Researcher: A tryptophan on a strand of the target, among acidic side chains and near a proline-leucine-histidine loop, marks this site. The protein is the ferredoxin subunit of a bifunctional 3-phenylpropionate/cinnamic acid dioxygenase from Micromonospora sp. KC606, and the design is a 94-residue minibinder.

Target: MIRVCPVSALSPGESLRVDAEPPIAVFHTEDGEILAIDDTCTHQDASLADGWLEGCEVECPLHGSRFNLRTGRVDAPPAKKPVRTHDVVIEDDHIYVELSDEEPNLPPGVTLGSRS

Starting binder: NNNMSKEEKKERKARKILIELLKDYYKSQGEEFDPNSKLGKRIIKAFLADAKYLMTGIISESELENNAKRLEEKTGIPTKDVIRLIRKLVEKVR

Co-folded model of the target and the binder:
């Protein structure tokens, strides 16, 4: 599991990027859910942690693809492929993420380990 | 922290400049910008992302216009003013 941050460090409406390979994004929704997805938009190389969180969706800042945070599915184009979701564990007021075993959907030109 | 990366120093500078630009903009509209409010934090984050993408060449000027239209829908700041503020930020960070 990846140790992220204290729950108190991620207020409702906030998000953060977690350095992993590939990186992940953690969101705290206004409804009180803490959800984790792949950070890299499946359309082009942009950070979803920098996106606009609304309800249980995030809008990519680059071209406005929207992703459902519970399912990882694309809710609006131009992205076509989902992001992975990851399991969130809250223990001792701390956020942990257990990474999915599935292969990530990366945008064109992005590969695992291509970033240094 | 004297060992901040060059990237971190640049982001901190951009944030300071953006907050001042937003304060001036809101004042011109007869309003006050609160950078610590929930909406204020979201506005700062969104504007910094677009400025970074414009400055690094990841988006074109026409893509900036599309992004500004989406920000108008979320913030109520007119598209032309969003674009002007982002361009001012990039100019001042240089």
């Amino acid at each position: 599991m990846i140790r992220v941050c204290p729950v108190s460090a991620l207020s409702p409406g906030e998000s953060l990027r977690v350095d992993a390979e590939p990186p992940i994004a953690v969101f705290h929704t206004e409804d009180g859910e803490i959800l984790a997805i792949d950070d890299t938009c499946t359309h082009q190389d942009a950070s979803l942690a920098d996106g606009w969180l609304e309800g249980c969706e995030v809008e990519c800042p680059l071209h406005g693809s929207r992703f459902n945070l519970r399912t990882g599915r694309v809710d609006a184009p131009p992205a076509k492929k989902p992001v992975r979701t990851h399991d969130v564990v809250i223990e001792d007021d701390h956020i942990y993420v257990e990474l999915s075993d599935e292969e990530p959907n990366l945008p064109p030109g992005v590969t695992l380990g291509s970033r240094s | 922290n004297n060992n901040m990366s060059k990237e971190e120093k640049k982001e901190r500078k951009a944030r300071k400049i953006l907050i001042e630009l937003l304060k001036d903009y809101y004042k011109s509209q007869g309003e006050e910008f609160d950078p610590n409010s929930k909406l204020g934090k979201r506005i700062i984050k969104a504007f910094l992302a677009d400025a970074k993408y414009l400055m690094t060449g990841i988006i074109s000027e026409s893509e900036l216009e599309n992004n500004a239209k989406r920000l108008e829908e979320k913030t109520g700041i007119p598209t032309k003013d969003v674009i002007r503020l982002i361009r001012k930020l990039v100019e001042k960070v240089r």

Modeller: That tryptophan is the target's Trp52, and the binder's second and third helices pack against it. Every structure and outcome here is a prediction, with no measured affinity behind it. Each variant mutates the running best, initially the starting binder, and is carried forward only if it outperforms it.

Researcher: Which way does Arg42His move binding?

Modeller: Sharply downward, by prediction. Arg42, on the binder's second helix, packs against the target's Trp52, hydrogen-bonds to the Leu53 backbone and forms a salt bridge with Glu54. With histidine, no reliable pose emerges. A shorter, mostly neutral ring probably cannot do all those jobs.

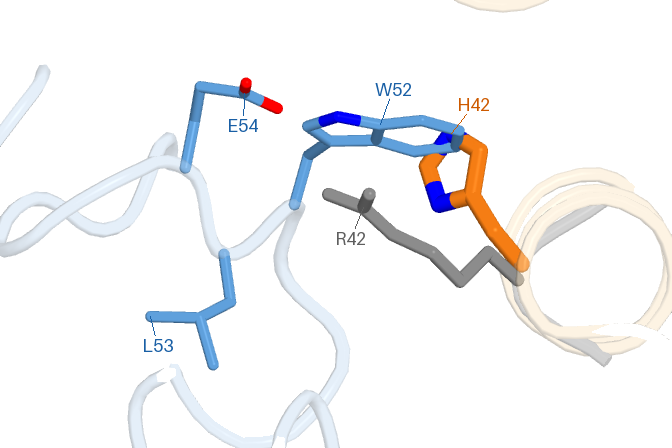
Arg42His overlaid on the earlier pose, with the old side chain gray, the new one orange and target Trp52, Leu53 and Glu54 blue. These views use one predicted model apiece and draw its polar contacts as dashes; the description keeps to bonds found in a majority of the models.

Researcher: Should Ile43Val go into affinity maturation?

Modeller: It is optional; predicted binding is about the same. Either side chain on this second-helix position only grazes the target's Trp52. The binder's Leu71 slips off that ring at no evident cost.

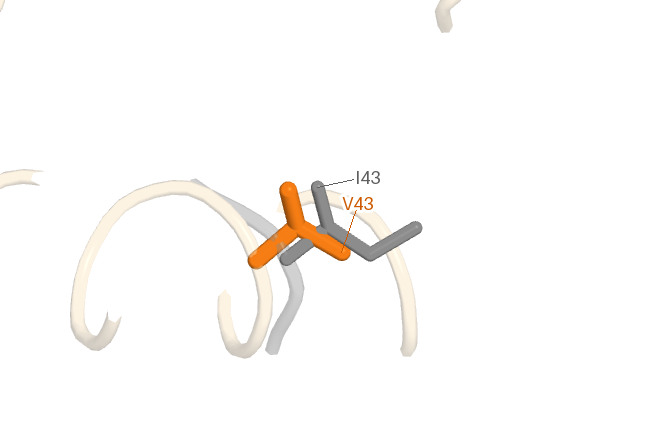
Ile43Val, with no target residue near enough to draw.

Researcher: What happens if we go with Leu39Phe and Arg42Gln?

Modeller: Predicted binding gets much weaker. Leu39 brushes the target's Trp52, while phenylalanine finds no lasting contact. Gln42 stays on Trp52 but trades Leu53 and Glu54 for the target's Gly51 backbone. The binder's Lys74 picks up Glu54, and its Asn67 releases the target's Pro61. Losing the charge at 42 may matter, though the mutations are not separated.

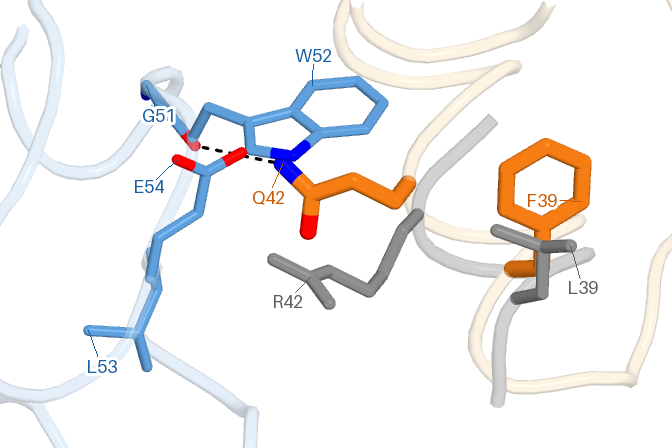
Arg42Gln and Leu39Phe with target Gly51, Trp52, Leu53 and Glu54.

Researcher: In which direction does Thr75Val take binding?

Modeller: Neither, as computed. On the third helix, valine packs against the target's Trp52, which threonine only skims, but the binder's Leu71 loses the ring. One hydrophobic contact seems to replace another.

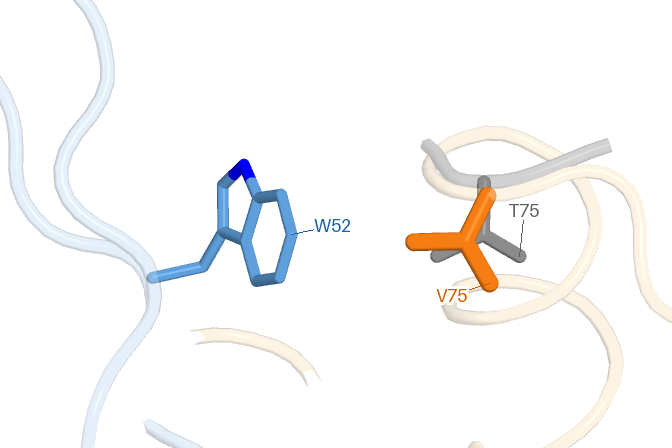
Thr75Val beside target Trp52.

Researcher: Do Lys45Leu and Arg70Gln belong in the maturation round?

Modeller: No; they are expected to undermine binding. Lys45, on the second helix, hydrogen-bonds to the target's Ser15 and Ala49 backbone and lies against Asp50. Arg70, on the third, pairs with the target's Glu59 and rests on His63 and Gly64. The variant docks differently, with Leu45 on the target's Leu62 and Gln70 on its Pro78. The lost polar contacts may help set the binder's orientation.

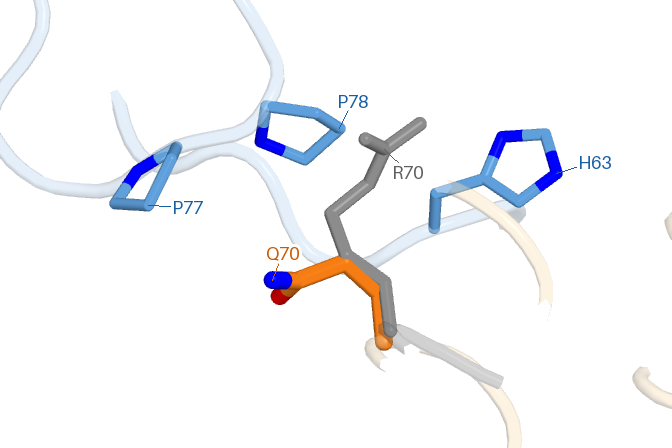
Arg70Gln near target His63, Pro77 and Pro78, with the old binder overlaid on the new pose.

Researcher: What if we take Lys41Pro with Ala46Val?

Modeller: Modelled binding weakens. Proline gives up Lys41's salt bridge to the target's Glu14. Val46 adds the target's Gly51 to its Trp52 contact, and the binder's Ile43 settles on Trp52. However, the binder's Lys38, Arg42 and Lys45 lose their links to the target's Glu30, Glu54 and Ser15, respectively. Proline could distort the second helix, or valine could nudge it aside.

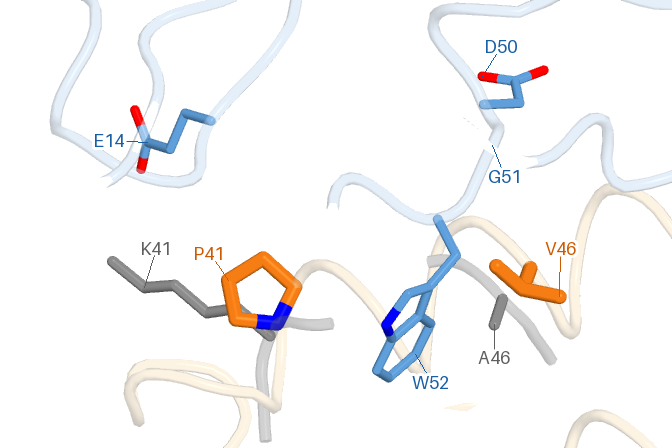
Ala46Val and Lys41Pro with target Glu14, Asp50, Gly51 and Trp52.

Researcher: Which way does binding go with Lys10Ala and Ile58Lys?

Modeller: Upward, by prediction, and this becomes the running best. Position 10, on the first helix, has no stable target contact either way. In the loop between the second and third helices, Ile58 packs on the target's Leu62, whereas lysine reaches Asp45 with a salt bridge and a backbone hydrogen bond. The binder's Tyr53 gains the target's Ala46, while its Leu71 leaves Trp52. The new charge pair is the likelier cause, though it is not tested alone.

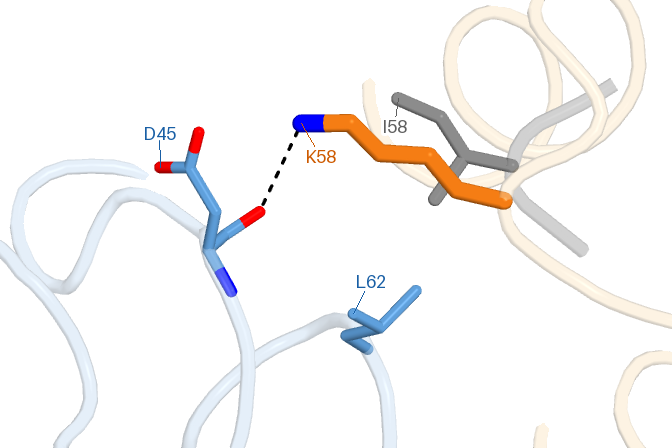
Ile58Lys with target Asp45 and Leu62.

Researcher: Should Arg42Phe and Lys74Leu be adopted for maturation?

Modeller: No; they are predicted to damage binding badly. Arg42 and the third helix's Lys74 both lie on the target's Trp52, pairing with its Glu54 and Glu59, respectively. With the replacements there is no dependable pose. Hydrophobic bulk apparently cannot stand in for charged tips on this acidic surface.

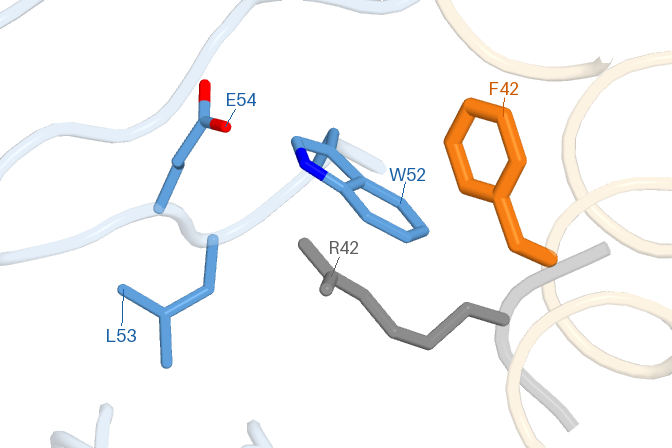
Arg42Phe with target Trp52, Leu53 and Glu54.

Researcher: What becomes of binding with Lys41Phe and Ala46Gly?

Modeller: It is computed to fall steeply. Lys41 now only skims the target's Glu14, and phenylalanine holds nothing. Glycine removes the methyl that packs against the target's Trp52 and may loosen the helix. The binder's Lys45, Leu71 and Lys74 gain the target's Gly51, Trp52 and Glu54, respectively, without compensating. I suspect the glycine, but cannot isolate it.

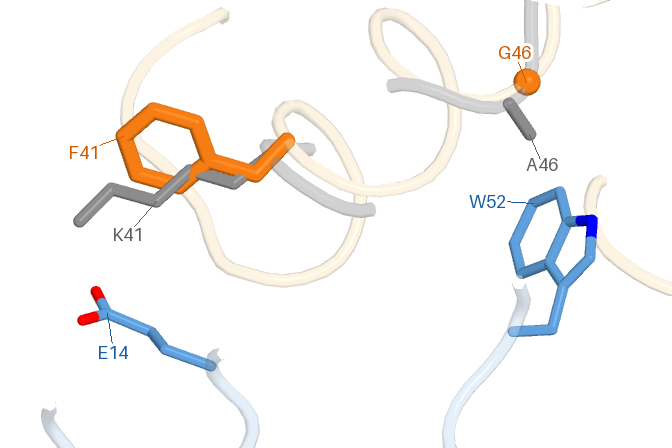
Ala46Gly and Lys41Phe with target Glu14 and Trp52.

Researcher: What is the direction of any change with Arg42Lys and Glu63Asp?

Modeller: Predicted binding improves, making this the running best. Lys42 preserves arginine's contacts with the target's Trp52, Leu53 and Glu54. Asp63, on the third helix, keeps the hydrogen bond to the target's His63 but not the packing. The binder's Leu39 and Leu71 close onto Trp52, and its Lys45 reaches the target's Gly51 backbone. Smaller side chains of the same charge may allow a closer fit, though either mutation could be responsible.

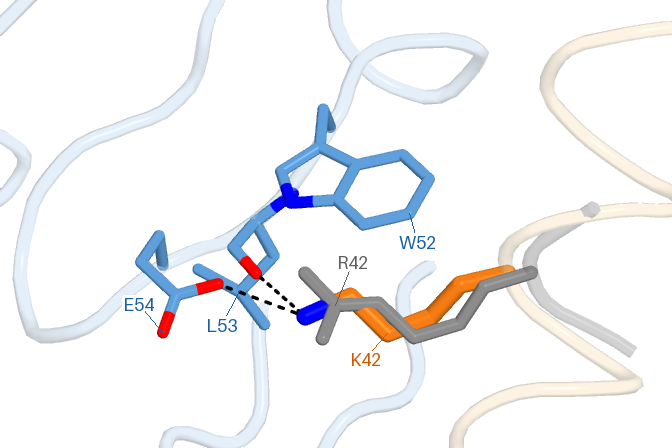
Arg42Lys with target Trp52, Leu53 and Glu54.

Researcher: Does Ile59Leu merit a place in maturation?

Modeller: Yes; it is expected to boost binding and becomes the running best. Both isomers pack from the binder's loop onto the target's Leu62, but with leucine the binder's Asp63 also packs against the target's His63. Moving the branch point probably seats this region more snugly.

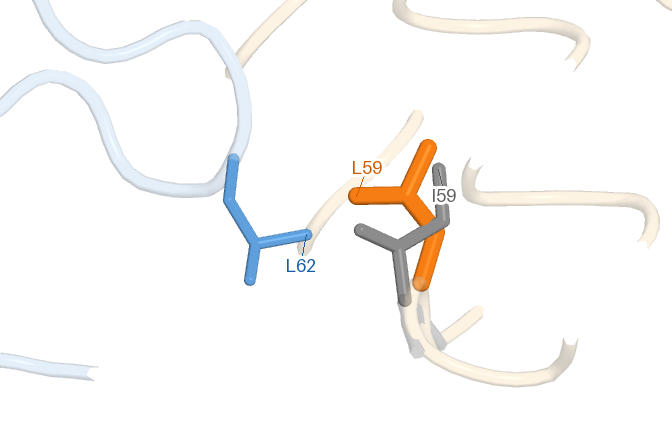
Ile59Leu beside target Leu62.

Researcher: What happens with Pro35Lys?

Modeller: Very little, in the prediction. This loop position, ahead of the second helix, has no lasting target contact with either residue, so the added charge finds no partner.

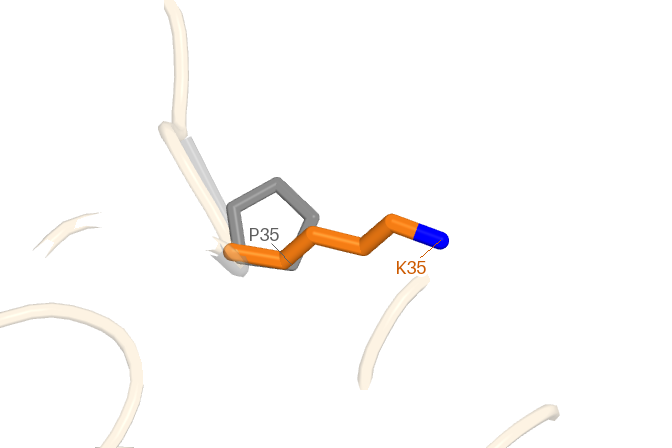
Pro35Lys, with no target residue close enough to show.

Researcher: Do Lys6Ala and Lys41Arg shift binding up or down?

Modeller: The prediction shows no real shift. Position 6, on the first helix, stays clear of the target, and Arg41 merely brushes the target's Glu14, as lysine does.

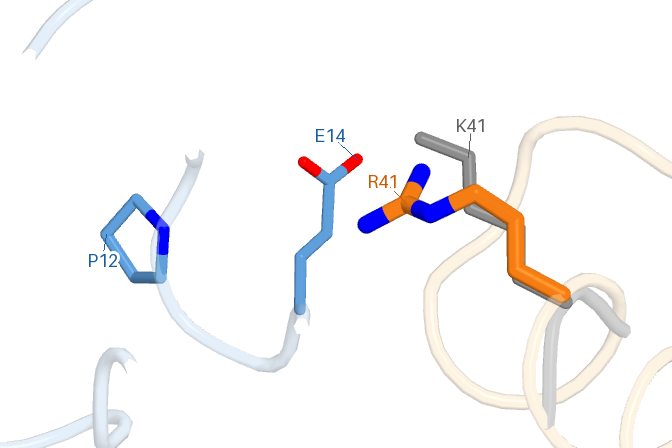
Lys41Arg near target Pro12 and Glu14.

Researcher: Should Tyr53Lys enter the maturation round?

Modeller: No; it is predicted to weaken binding severely. Tyr53, on the second helix, packs against the target's Ala46, Pro61 and Leu62 and hydrogen-bonds to its Ser47 backbone. Lysine barely reaches Ala46. The binder's Ala49 loses the target's Pro61, its Lys52 loses the Asp50 salt bridge, and its Lys58 loses the Asp45 backbone bond. New contacts from the binder's Arg70 to the target's Leu62 and His63 do not compensate. The ring seems to brace its neighbours as well.

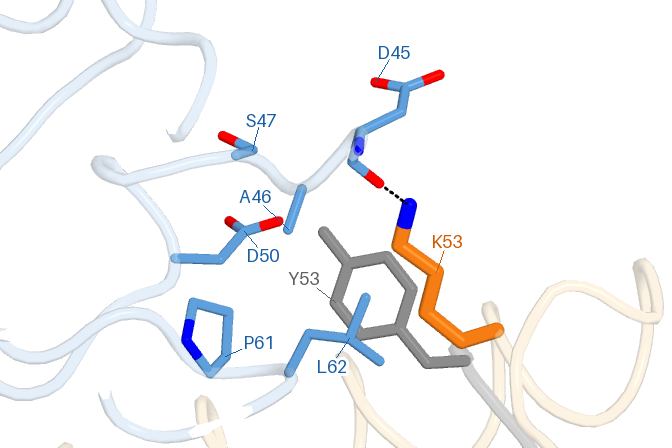
Tyr53Lys with target Asp45, Ala46, Ser47, Asp50, Pro61 and Leu62.

Researcher: Suppose we go with Lys52Leu and Leu59Asn?

Modeller: Modelled binding gets far weaker. Leucine on the second helix forfeits Lys52's salt bridge to the target's Asp50, and Asn59 hardly meets the target's Leu62. The binder's Lys45 also lets go of the target's Gly51. Each replacement looks mismatched, one nonpolar near an acid and the other polar against a leucine, but their shares are unknown.

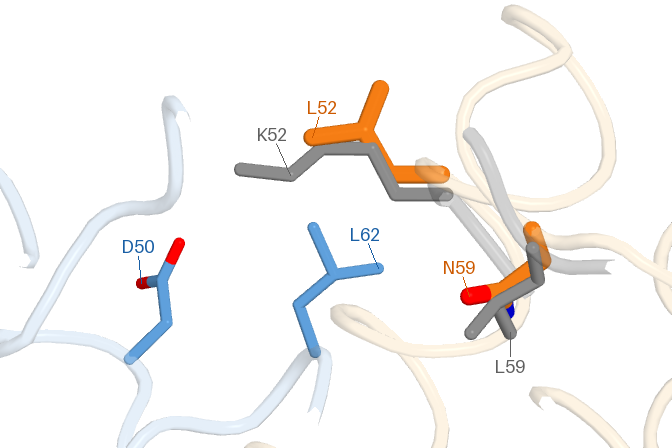
Leu59Asn and Lys52Leu with target Asp50 and Leu62.

Researcher: Where does Pro35Lys together with Lys41Arg move binding?

Modeller: Nowhere appreciable, as computed. Lys35 remains without a partner, and position 41 swaps a glancing contact with the target's Glu14 for one with its Pro12. Both seem peripheral.

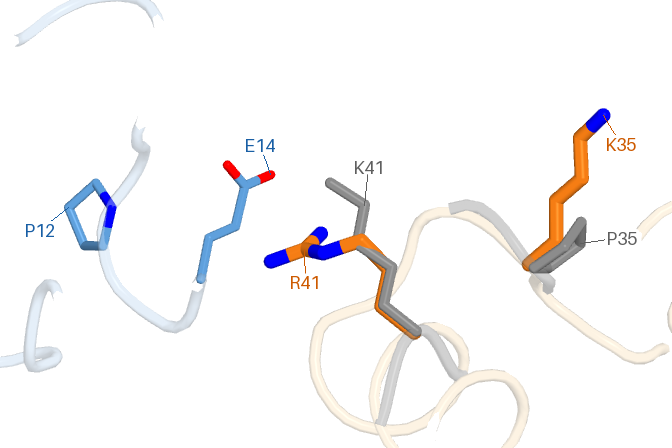
Lys41Arg and Pro35Lys with target Pro12 and Glu14.

Researcher: Is Lys45Asp one for maturation?

Modeller: No; it is expected to reduce binding. Lys45 hydrogen-bonds to the target's Ser15 and the backbones of its Ala49 and Gly51, and packs on Asp50. Aspartate keeps none of this. It is short, cannot donate those bonds and may be repelled by Asp50.

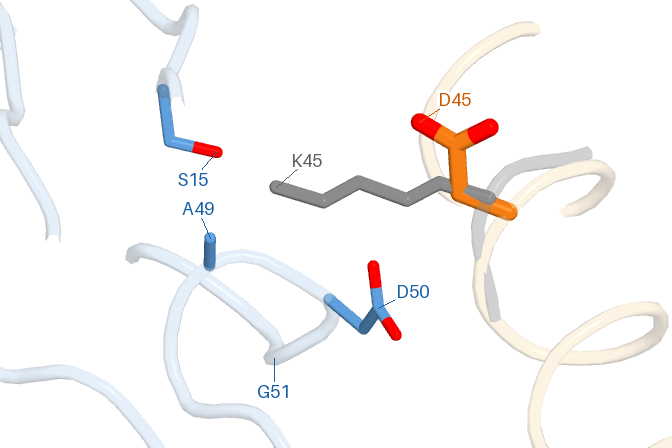
Lys45Asp with target Ser15, Ala49, Asp50 and Gly51.

Researcher: What does Glu31Leu do to binding?

Modeller: Predicted binding is roughly unchanged. Neither residue at this loop position engages the target, and removing the negative charge brings no evident benefit.

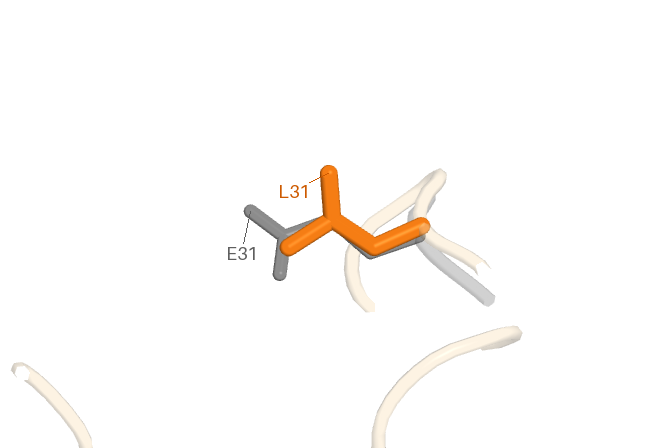
Glu31Leu, with no target residue within drawing range.

Researcher: Which direction does binding take with Tyr53Glu and Asp63Pro?

Modeller: Steeply downward, by prediction. Of tyrosine's target partners, Glu53 retains only Leu62. Pro63 packs on the target's His63 but loses the hydrogen bond. The binder's Lys58 gains the target's Leu62, while its Leu39 and Leu71 come off Trp52. This fits a need for the tyrosine ring, though proline may also disturb the third helix.

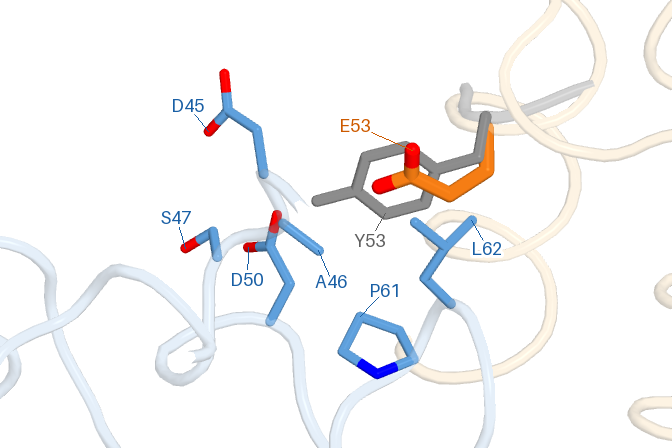
Tyr53Glu with target Asp45, Ala46, Ser47, Asp50, Pro61 and Leu62.

Researcher: Which design is best overall?

Modeller: The one carrying Lys10Ala, Arg42Lys, Ile58Lys, Ile59Leu and Glu63Asp. It is predicted to bind far better than the start, with a confidently modelled interface.

Final binder: NNNMSKEEKAERKARKILIELLKDYYKSQGEEFDPNSKLGKKIIKAFLADAKYLMTGKLSESDLENNAKRLEEKTGIPTKDVIRLIRKLVEKVR

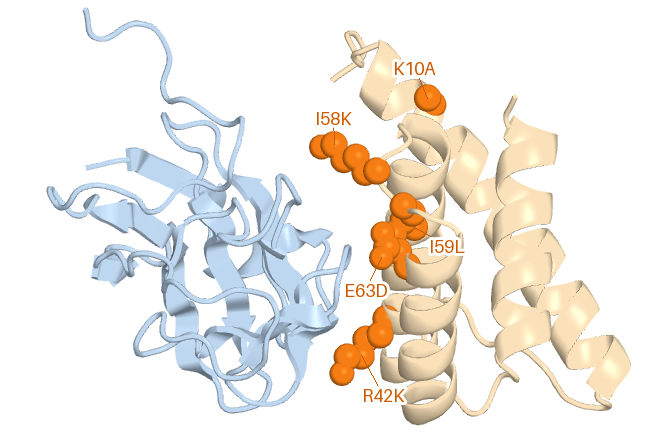
The final complex, with the target pale blue, the binder pale orange and side chains that differ from the start as orange spheres.

Researcher: So what does this target want from a binder?

Modeller: The predictions favor close packing on two patches, bordered by positive charges. The target's Trp52 is enclosed by the binder's Leu39, Ala46 and Leu71 and the stems of Lys42 and Lys74. Position 42 does best long and cationic, able to reach the target's Leu53 backbone and Glu54 too. At the target's Pro61 and Leu62, the favored binder residues are tyrosine at 53 and leucine at 59, supported by Ala49 and backbone hydrogen bonds from Asn67. The binder's Asp63 meets the target's His63.

Around these patches, the binder's Lys38 pairs with the target's Glu30, Lys52 with Asp50, Lys58 with Asp45, and Arg70 and Lys74 with Glu59. The binder's Lys45 donates hydrogen bonds to the target's Ser15 and nearby backbone.

The predictions argue against histidine at binder position 42, lysine at 53 and aspartate at 45. From paired mutations, and so less certainly, they also disfavor neutralizing the interface's positive charges, putting proline or glycine in its helices, enlarging the binder's Ala46 or making position 59 polar. The substitutions tried at 6, 31, 35, 43 and 75, and arginine at 41, make little predicted difference.